# Exploring a minibinder for a DUF4180 protein

The target was a DUF4180 domain-containing protein from an unclassified Clostridioides.

Target sequence: MNYDIREQKDKKYIFVDSKFSNEEEIMDIISLCMEHGTDYLMFSKNSLTDDFFNLKTGLAGITIQKFINYRIQVAAIVDDKNRINKRFSELVLELNKSNNFRLFDNFEDAKNYILNLK

Starting minibinder: NDDDGFVVFVELVYRDGGGQAVVPLALYVDPDDESAEEIEEYIEEVEETIEKLEEVAEEGPSEETQERIEELIEKLEKARDKLYEALEKAEQ

Co-folded model of the target and the binder:
Amino acid sequence: MNYDIREQKDKKYIFVDSKFSNEEEIMDIISLCMEHGTDYLMFSKNSLTDDFFNLKTGLAGITIQKFINYRIQVAAIVDDKNRINKRFSELVLELNKSNNFRLFDNFEDAKNYILNLK
Amino acid sequence: NDDDGFVVFVELVYRDGGGQAVVPLALYVDPDDESAEEIEEYIEEVEETIEKLEEVAEEGPSEETQERIEELIEKLEKARDKLYEALEKAEQ
Repeated sequence: MNYDIREQKDKKYIFVDSKFSNEEEIMDIISLCMEHGTDYLMFSKNSLTDDFFNLKTGLAGITIQKFINYRIQVAAIVDDKNRINKRFSELVLELNKSNNFRLFDNFEDAKNYILNLK
Repeated sequence: NDDDGFVVFVELVYRDGGGQAVVPLALYVDPDDESAEEIEEYIEEVEETIEKLEEVAEEGPSEETQERIEELIEKLEKARDKLYEALEKAEQ
């Protein structure tokens, strides 16, 4: 798994640059957060697969549920807005009501979000 | 909604001195593409989430948290109604 540990302004987060496609891989990422003692995670633009954006696969739901359940706050970078269809945008509207899992179109916004989490 | 598909998303974070109760549910349901078995599994997830919210409510949280729990349960009950409608369609 490609990742690095980043720290700025007393906040440590893990930056993951690897794809995931199932619950086992999601749990591996959660274990990584536990190993490094952080509850903050950023996914690169390369990490979310087409299966994630196809709600019918269930991958987005399982992913979001697992990270929320383990209290890991996630910023995911999505630089191609064509991957977010109308149905997926409904989920994004719900996600934006809280600070647990959010999508951003660039690294700087994702980073600023994580750095401003309490 | 312009189609039959719908999102079911609820989230409650309830904290006490010993830990947190977290009740997440994030599903997308497309009634036209789901088998009866898949719809039954979604109904079970929704019912389990309602039960968890009711358990948190019994722990005596603040009035604000109680109002939030009631709102989430109502949302889940509406989703369950849609799931039963989808189940009838999938079975005949």

All structures and binding effects here are computed predictions that would need confirming by experiment.

## Candidate 1: Glu11 to Ala

The binder's Glu11, on its first strand, rested against the target's Ile68 and Asn100 and hydrogen-bonded to Ser98 and Asn100. With Ala there, the predicted hold was far looser than that of the starting design, which remained the incumbent, or best design so far. No reliable bound arrangement emerged, probably because a methyl group can neither reach those partners nor hydrogen-bond to them.

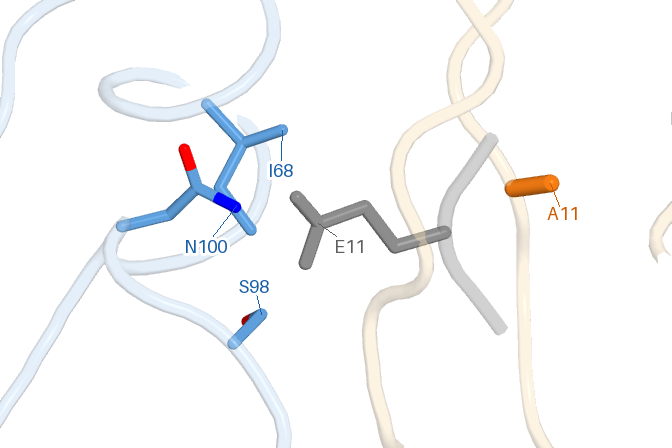
Glu11 to Ala, overlaid on the earlier pose, with the old side chain gray, the new one orange and target Ile68, Ser98 and Asn100 blue. These views use one predicted model apiece and draw its polar contacts as dashes; the text counts only contacts that most of the models share.

## Candidate 2: Leu25 to Lys

Leu25, on the binder's second strand, only grazed the target's Gln65. The binder bearing Lys was predicted to stick far worse than the incumbent, and its placement became uncertain. So faint a contact hardly explains the loss; perhaps Leu25 supported the binder's own fold.

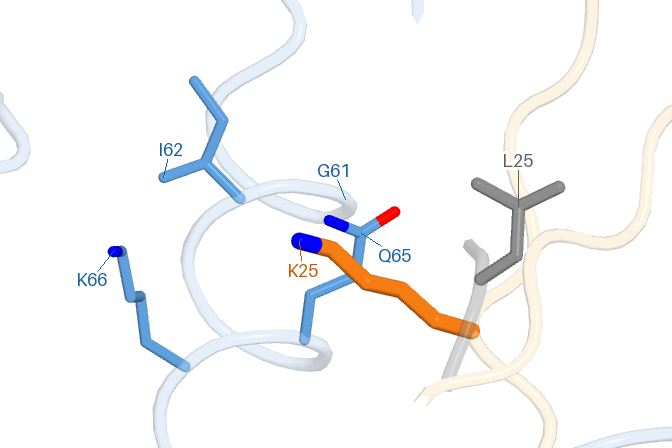
Leu25 to Lys, overlaid on the earlier pose, with target Gly61, Ile62, Gln65 and Lys66.

## Candidate 3: Asp3 to Leu

Asp3, in the binder's opening loop, lay against the target's Arg87 and formed a salt bridge with it. The Leu variant was classed as lowering predicted affinity. Leu3 found no lasting partner, suggesting that a neutral, greasy side chain was a poor replacement for an acid beside arginine.

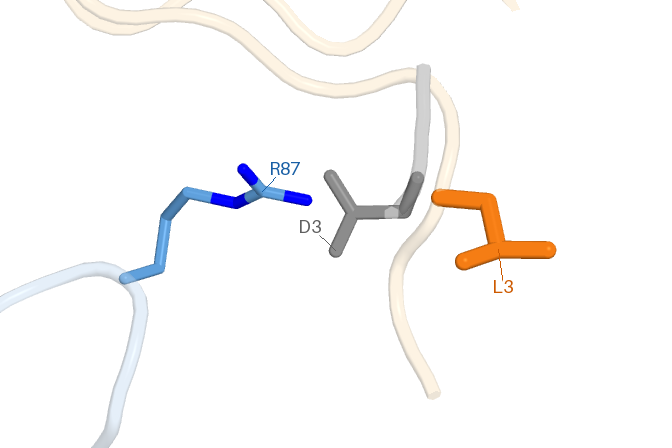
Asp3 to Leu, with target Arg87.

## Candidate 4: Ala26 to Tyr

Ala26, on the binder's second strand, sat against Gly61 and Gln65 of a target helix, with a backbone hydrogen bond to Gln65. Tyr reduced predicted binding relative to the incumbent and left the binding geometry unresolved. Glycine leaves some room on a helix surface, but probably too little for an aromatic ring.

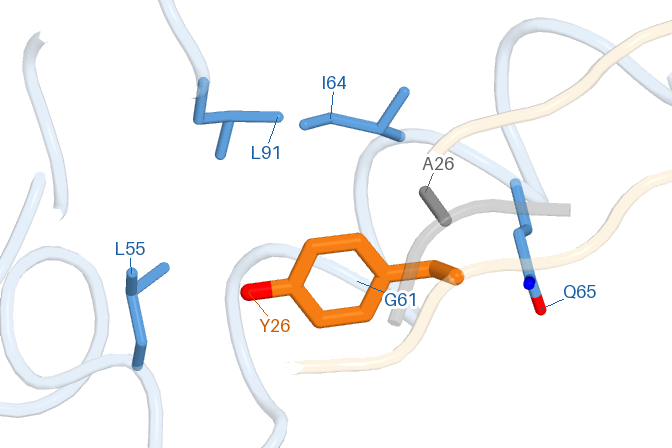
Ala26 to Tyr, with target Leu55, Gly61, Ile64, Gln65 and Leu91.

## Candidate 5: Leu25 to Gln, Tyr28 to Lys and Asp33 to Pro

On the binder's second strand, Leu25 brushed the target's Gln65, while Tyr28 contacted target Leu55, Lys56 and Arg87 and hydrogen-bonded to Arg87. Asp33, in a binder loop, formed a salt bridge with target Lys56.

After these substitutions, computed affinity was far lower, with no dependable complex. Adding a positive charge and removing a negative one beside a basic patch may have caused repulsion, though the individual effects were not separated.

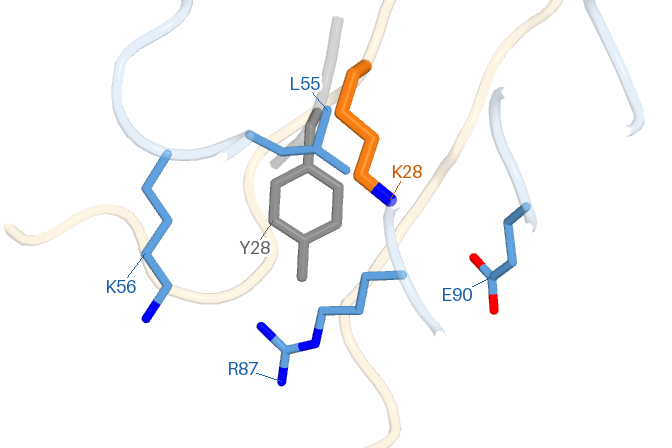
Tyr28 to Lys, overlaid on the earlier pose, with target Leu55, Lys56, Arg87 and Glu90.

## Candidate 6: Pro24 to Tyr

Pro24, on the binder's second strand, leaned on the target's Ile68 and Asn69. Swapping in Tyr gave a weaker predicted binder.

Tyr24 touched target Ile64, Gln65 and Ile68 and hydrogen-bonded to the backbone of Gly61. However, the binder's Phe9, Val22 and Ala26 lost their respective contacts with target Ile68, Arg71 and Gly61. The bulky ring apparently made room for itself at its neighbors' expense.

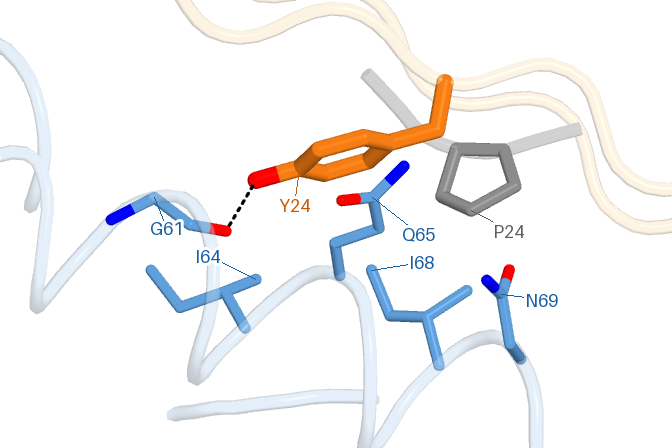
Pro24 to Tyr, with target Gly61, Ile64, Gln65, Ile68 and Asn69.

## Candidate 7: Tyr28 to Lys

This time the binder's Tyr28, which lay across target Leu55, Lys56 and Arg87, was replaced alone. The modelled hold was far looser, and the binder could not be placed reliably. This substitution was therefore enough to cause a large loss like that of candidate 5. Lysine likely sacrificed the ring's broad packing surface while bringing like charges together.

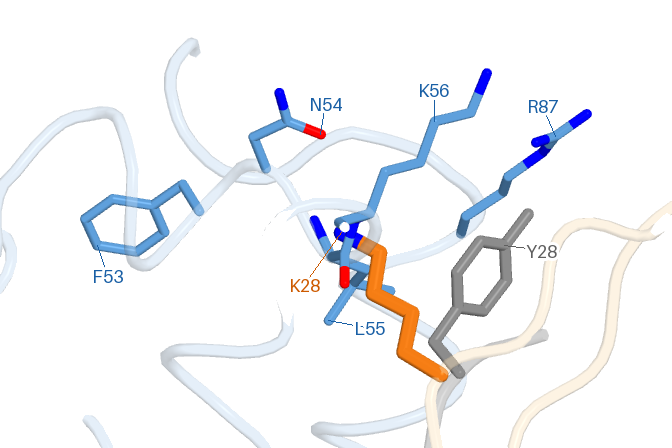
Tyr28 to Lys, overlaid on the earlier pose, with target Phe53, Asn54, Leu55, Lys56 and Arg87.

## Candidate 8: Phe9 to Tyr, Pro24 to Gly and Leu25 to Ile

Phe9, on the binder's first strand, nestled among the target's Ile68, Leu91, Glu94 and Leu95. Binder Pro24 met target Ile68 and Asn69, and binder Leu25 skimmed target Gln65.

The resulting binder was expected to stick far worse than the incumbent and had no well-defined bound position. A hydroxyl may have been unwelcome in a largely hydrophobic site, or glycine may have loosened the strand, but no single substitution could be blamed.

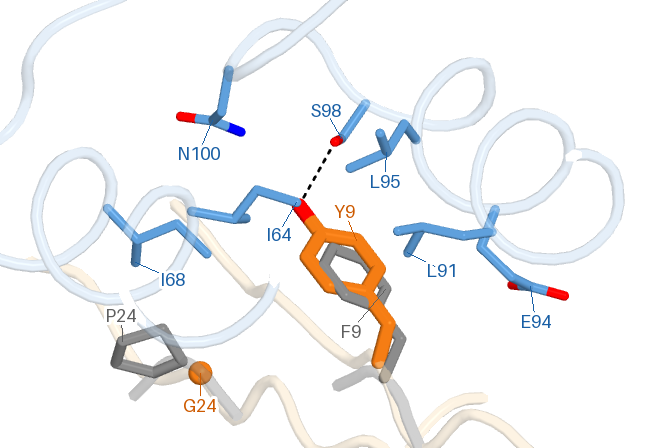
Phe9 to Tyr and Pro24 to Gly, with target residues including Ile64, Ile68, Leu91, Glu94 and Leu95.

## Candidate 9: Glu11 to Trp

The binder's Glu11, hydrogen-bonded to the target's loop residues Ser98 and Asn100, gave way to the largest side chain. This variant was rated as sharply lowering predicted affinity, and its contacts were uncertain. Since both Ala and Trp fared badly, the site probably needed suitably placed polar atoms more than bulk.

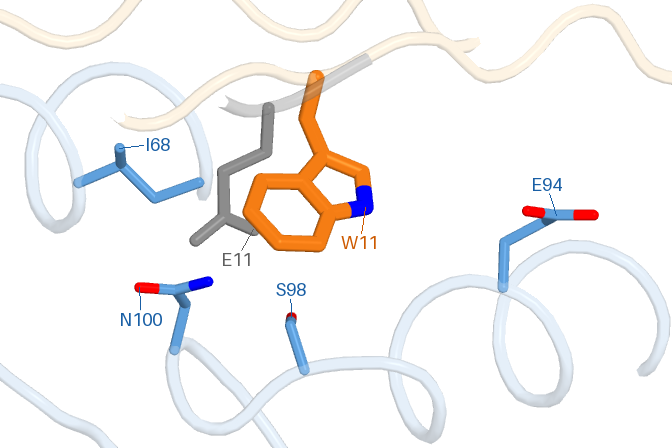
Glu11 to Trp, with target Ile68, Glu94, Ser98 and Asn100.

## Candidate 10: Glu11 to Tyr, Leu25 to Lys and Glu45 to Gln

In the binder, Glu11 engaged target Ile68, Ser98 and Asn100, Leu25 just reached target Gln65, and Glu45, on the first helix, had no consistent target partner.

Together, the substitutions greatly reduced computed binding, leaving no trustworthy arrangement. Leu25 to Lys had already been damaging alone, and losing Glu11 probably added to the harm. The effect of Gln45 remained unknown.

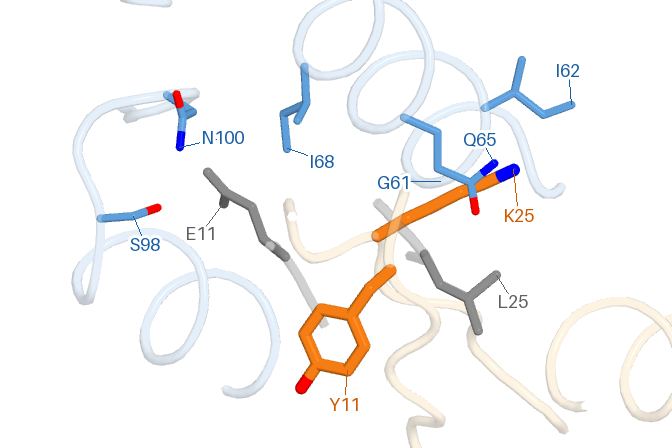
Glu11 to Tyr and Leu25 to Lys, overlaid on the earlier pose, with target residues including Gln65, Ile68, Ser98 and Asn100.

## Candidate 11: Asp4 to Glu, Val7 to Ile and Ala26 to Val

The binder's loop residue Asp4 made no lasting target contact, and its first-strand Val7 only brushed target Arg87, Glu90 and Leu91. Its Ala26 sat against target Gly61 and Gln65. After the substitutions, predicted affinity was far higher, and all three were carried forward in a new incumbent.

Ile7 now packed against target Leu55, Arg87, Glu90 and Leu91. Val26 kept alanine's contacts, including the backbone hydrogen bond, and added target Ile64, while Glu4 stayed unengaged. Elsewhere, binder Pro24 gained target Gln65, while binder Phe9 and Asp30 stopped packing against target Ile68 and Lys56, respectively.

Slightly larger hydrophobic side chains plausibly filled gaps, and both Ile and Val are beta-branched, a shape that suits strands. The credit nevertheless belonged to the combination.

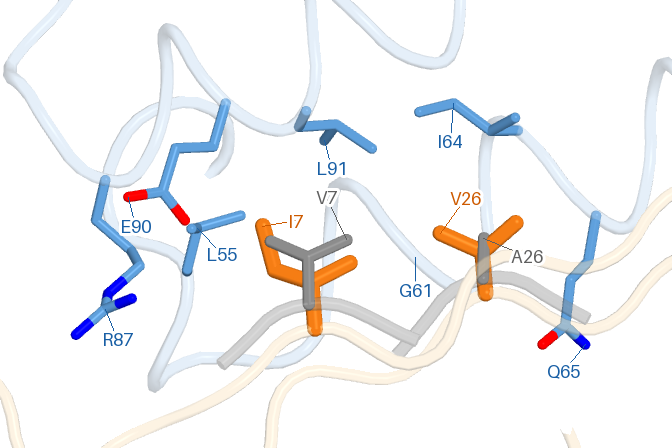
Ala26 to Val and Val7 to Ile, with target Leu55, Gly61, Ile64, Gln65, Arg87, Glu90 and Leu91.

## Candidate 12: Tyr28 to Leu

In the new incumbent, Tyr28 still covered the target's Leu55, Lys56 and Arg87. With Leu swapped in, the design ended up a far weaker predicted binder.

Leu28 reached only target Leu55. Binder Asp3 lost a backbone hydrogen bond to target Arg87, and binder Ile7 and Val26 lost touch with target Arg87 and Ile64, respectively, although binder Asp33 gained packing against target Lys56. Because neutral Leu also did poorly, repulsion was probably only part of the trouble with Lys: the ring itself seemed important.

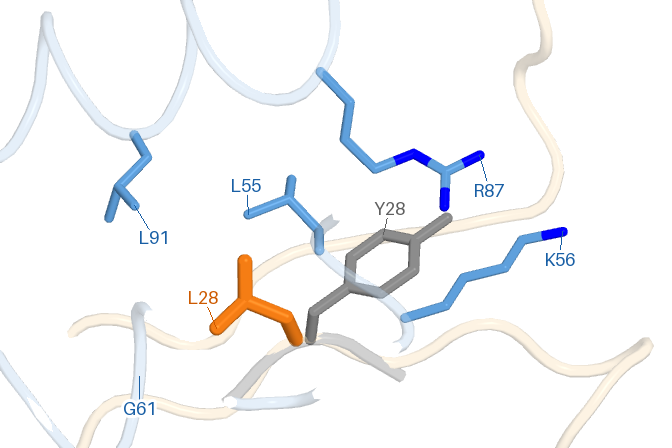
Tyr28 to Leu, with target Leu55, Lys56, Gly61, Arg87 and Leu91.

## Candidate 13: Pro24 to Val

The binder's Pro24 by now touched target Gln65, Ile68 and Asn69. Changing it to Val tightened the predicted hold, and this candidate became the incumbent.

Val24 retained target Gln65 and Ile68 but dropped Asn69, so extra contacts could not explain the gain. Valine may have steadied the strand by restoring the backbone NH that proline lacks, without tyrosine's bulk.

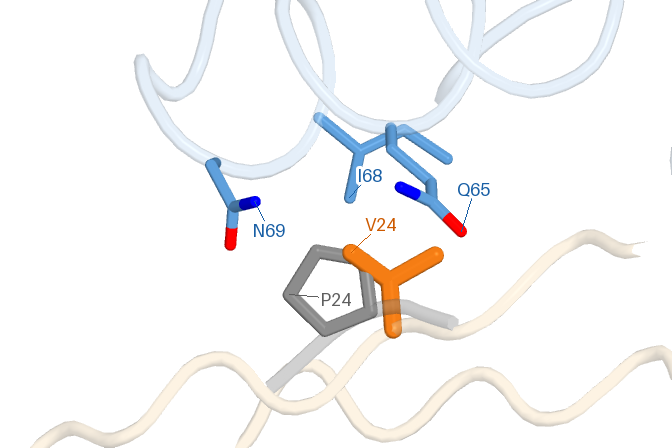
Pro24 to Val, with target Gln65, Ile68 and Asn69.

## Candidate 14: Glu11 to Gln, Asp16 to Leu and Ser35 to Thr

Binder Glu11 still rested on target Ile68 and Asn100 and hydrogen-bonded to Ser98 and Asn100. The binder's first-strand Asp16 and loop residue Ser35 had no persistent target partners. This candidate was predicted to stick worse than the incumbent.

Gln11 kept the hydrogen bond to target Asn100 but merely touched Ser98 and left Ile68. Binder Leu16 and Thr35 stayed unengaged. The target's Arg71 gained contact with binder Val13 and was no longer close to the like-charged binder Arg15. The thinner hydrogen bonding at position 11 was a plausible cause, though it was not isolated.

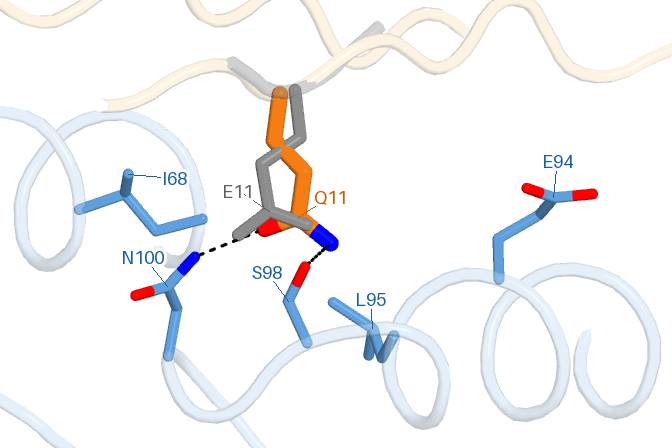
Glu11 to Gln, with target Ile68, Glu94, Leu95, Ser98 and Asn100.

## Candidate 15: Gln20 to Pro

Gln20, on the binder's second strand, lay against the target's Arg71 and hydrogen-bonded to it. The Pro variant came out as strongly affinity-lowering in the prediction. Pro20 scarcely reached that arginine, and binder Val22 lost contact with it too. Proline cannot donate a hydrogen bond, and it may also have distorted the strand.

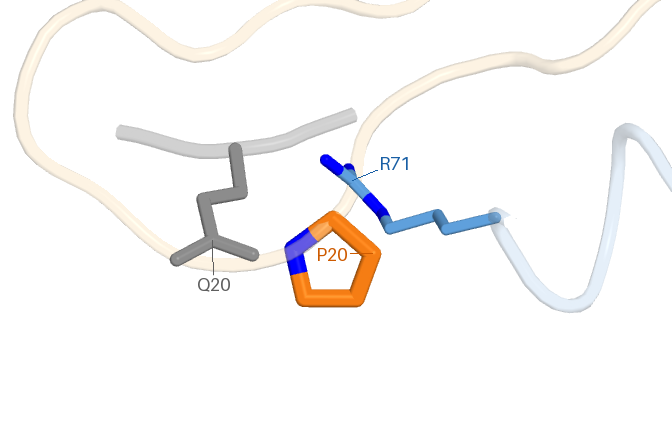
Gln20 to Pro, with the old binder overlaid on the new pose beside target Arg71.

## Candidate 16: Asn1 to Ser

Asn1, at the binder's tip, made only glancing contact with the target's Lys56. Substituting Ser did essentially nothing to predicted binding, so the incumbent stayed. Ser1 had no steady partner, consistent with a loose chain end that contributed little.

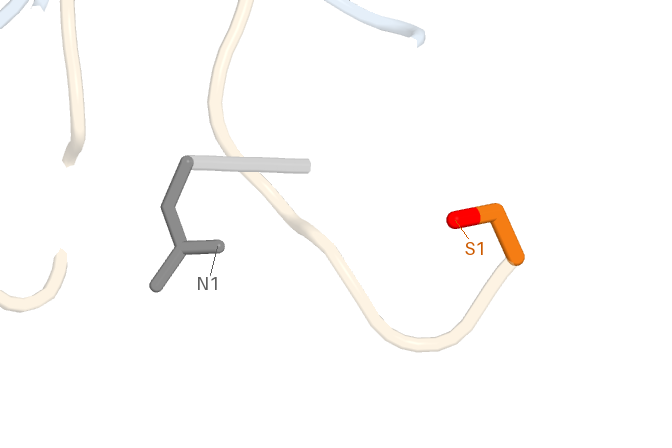
Asn1 to Ser, with the old binder overlaid on the new pose and no target residue near enough to draw.

## Candidate 17: Gln66 to Leu

Gln66, on the binder's second helix, had no sustained contact with the target. After its replacement with Leu, computed affinity was about the same, and the substitution was not kept. Leu66 was equally uninvolved, which likely explained the indifference.

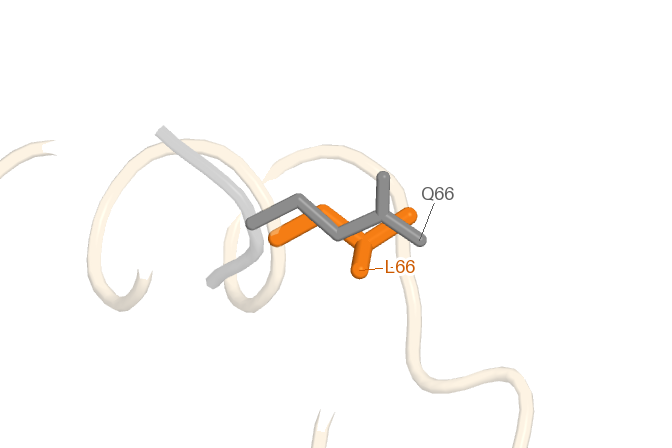
Gln66 to Leu, with no target residue near enough to draw.

## What this target wants from a binder

The best design was candidate 13, carrying Asp4 to Glu, Val7 to Ile, Pro24 to Val and Ala26 to Val. Its interface was confidently modelled, and its predicted binding was far better than the starting design's.

Final sequence: NDDEGFIVFVELVYRDGGGQAVVVLVLYVDPDDESAEEIEEYIEEVEETIEKLEEVAEEGPSEETQERIEELIEKLEKARDKLYEALEKAEQ

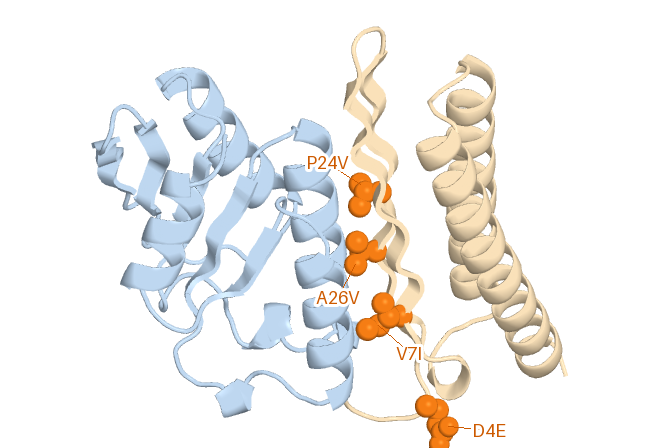
The final complex, with the target pale blue, the binder pale orange and side chains that differ from the start as orange spheres.

The predictions favored two binder strands laying hydrophobic side chains across the target's helices. On the first, Ile7 and Phe9 together covered target Leu55, Leu91 and Leu95. On the second, Val22, Val24 and Val26 spanned the target from Gly61 to Arg71. Compact, branched residues suited binder positions 24 and 26, whereas position 28 preferred an aromatic Tyr against target Leu55, Lys56 and Arg87.

Around that core, they favored keeping the binder's polar contacts: Glu11 with target Ser98 and Asn100, and Gln20 with target Arg71. Binder Asp3 was preferred to Leu near target Arg87, although its final link was a backbone hydrogen bond. Binder Asp30 and Asp33 formed salt bridges with target Lys56, but neither was tested alone.

The predictions argued against Tyr at binder positions 24 and 26, Lys or Leu at 28, Pro at 20 and replacing Glu11. They also disfavored Lys at 25, even though the original leucine there hardly met the target.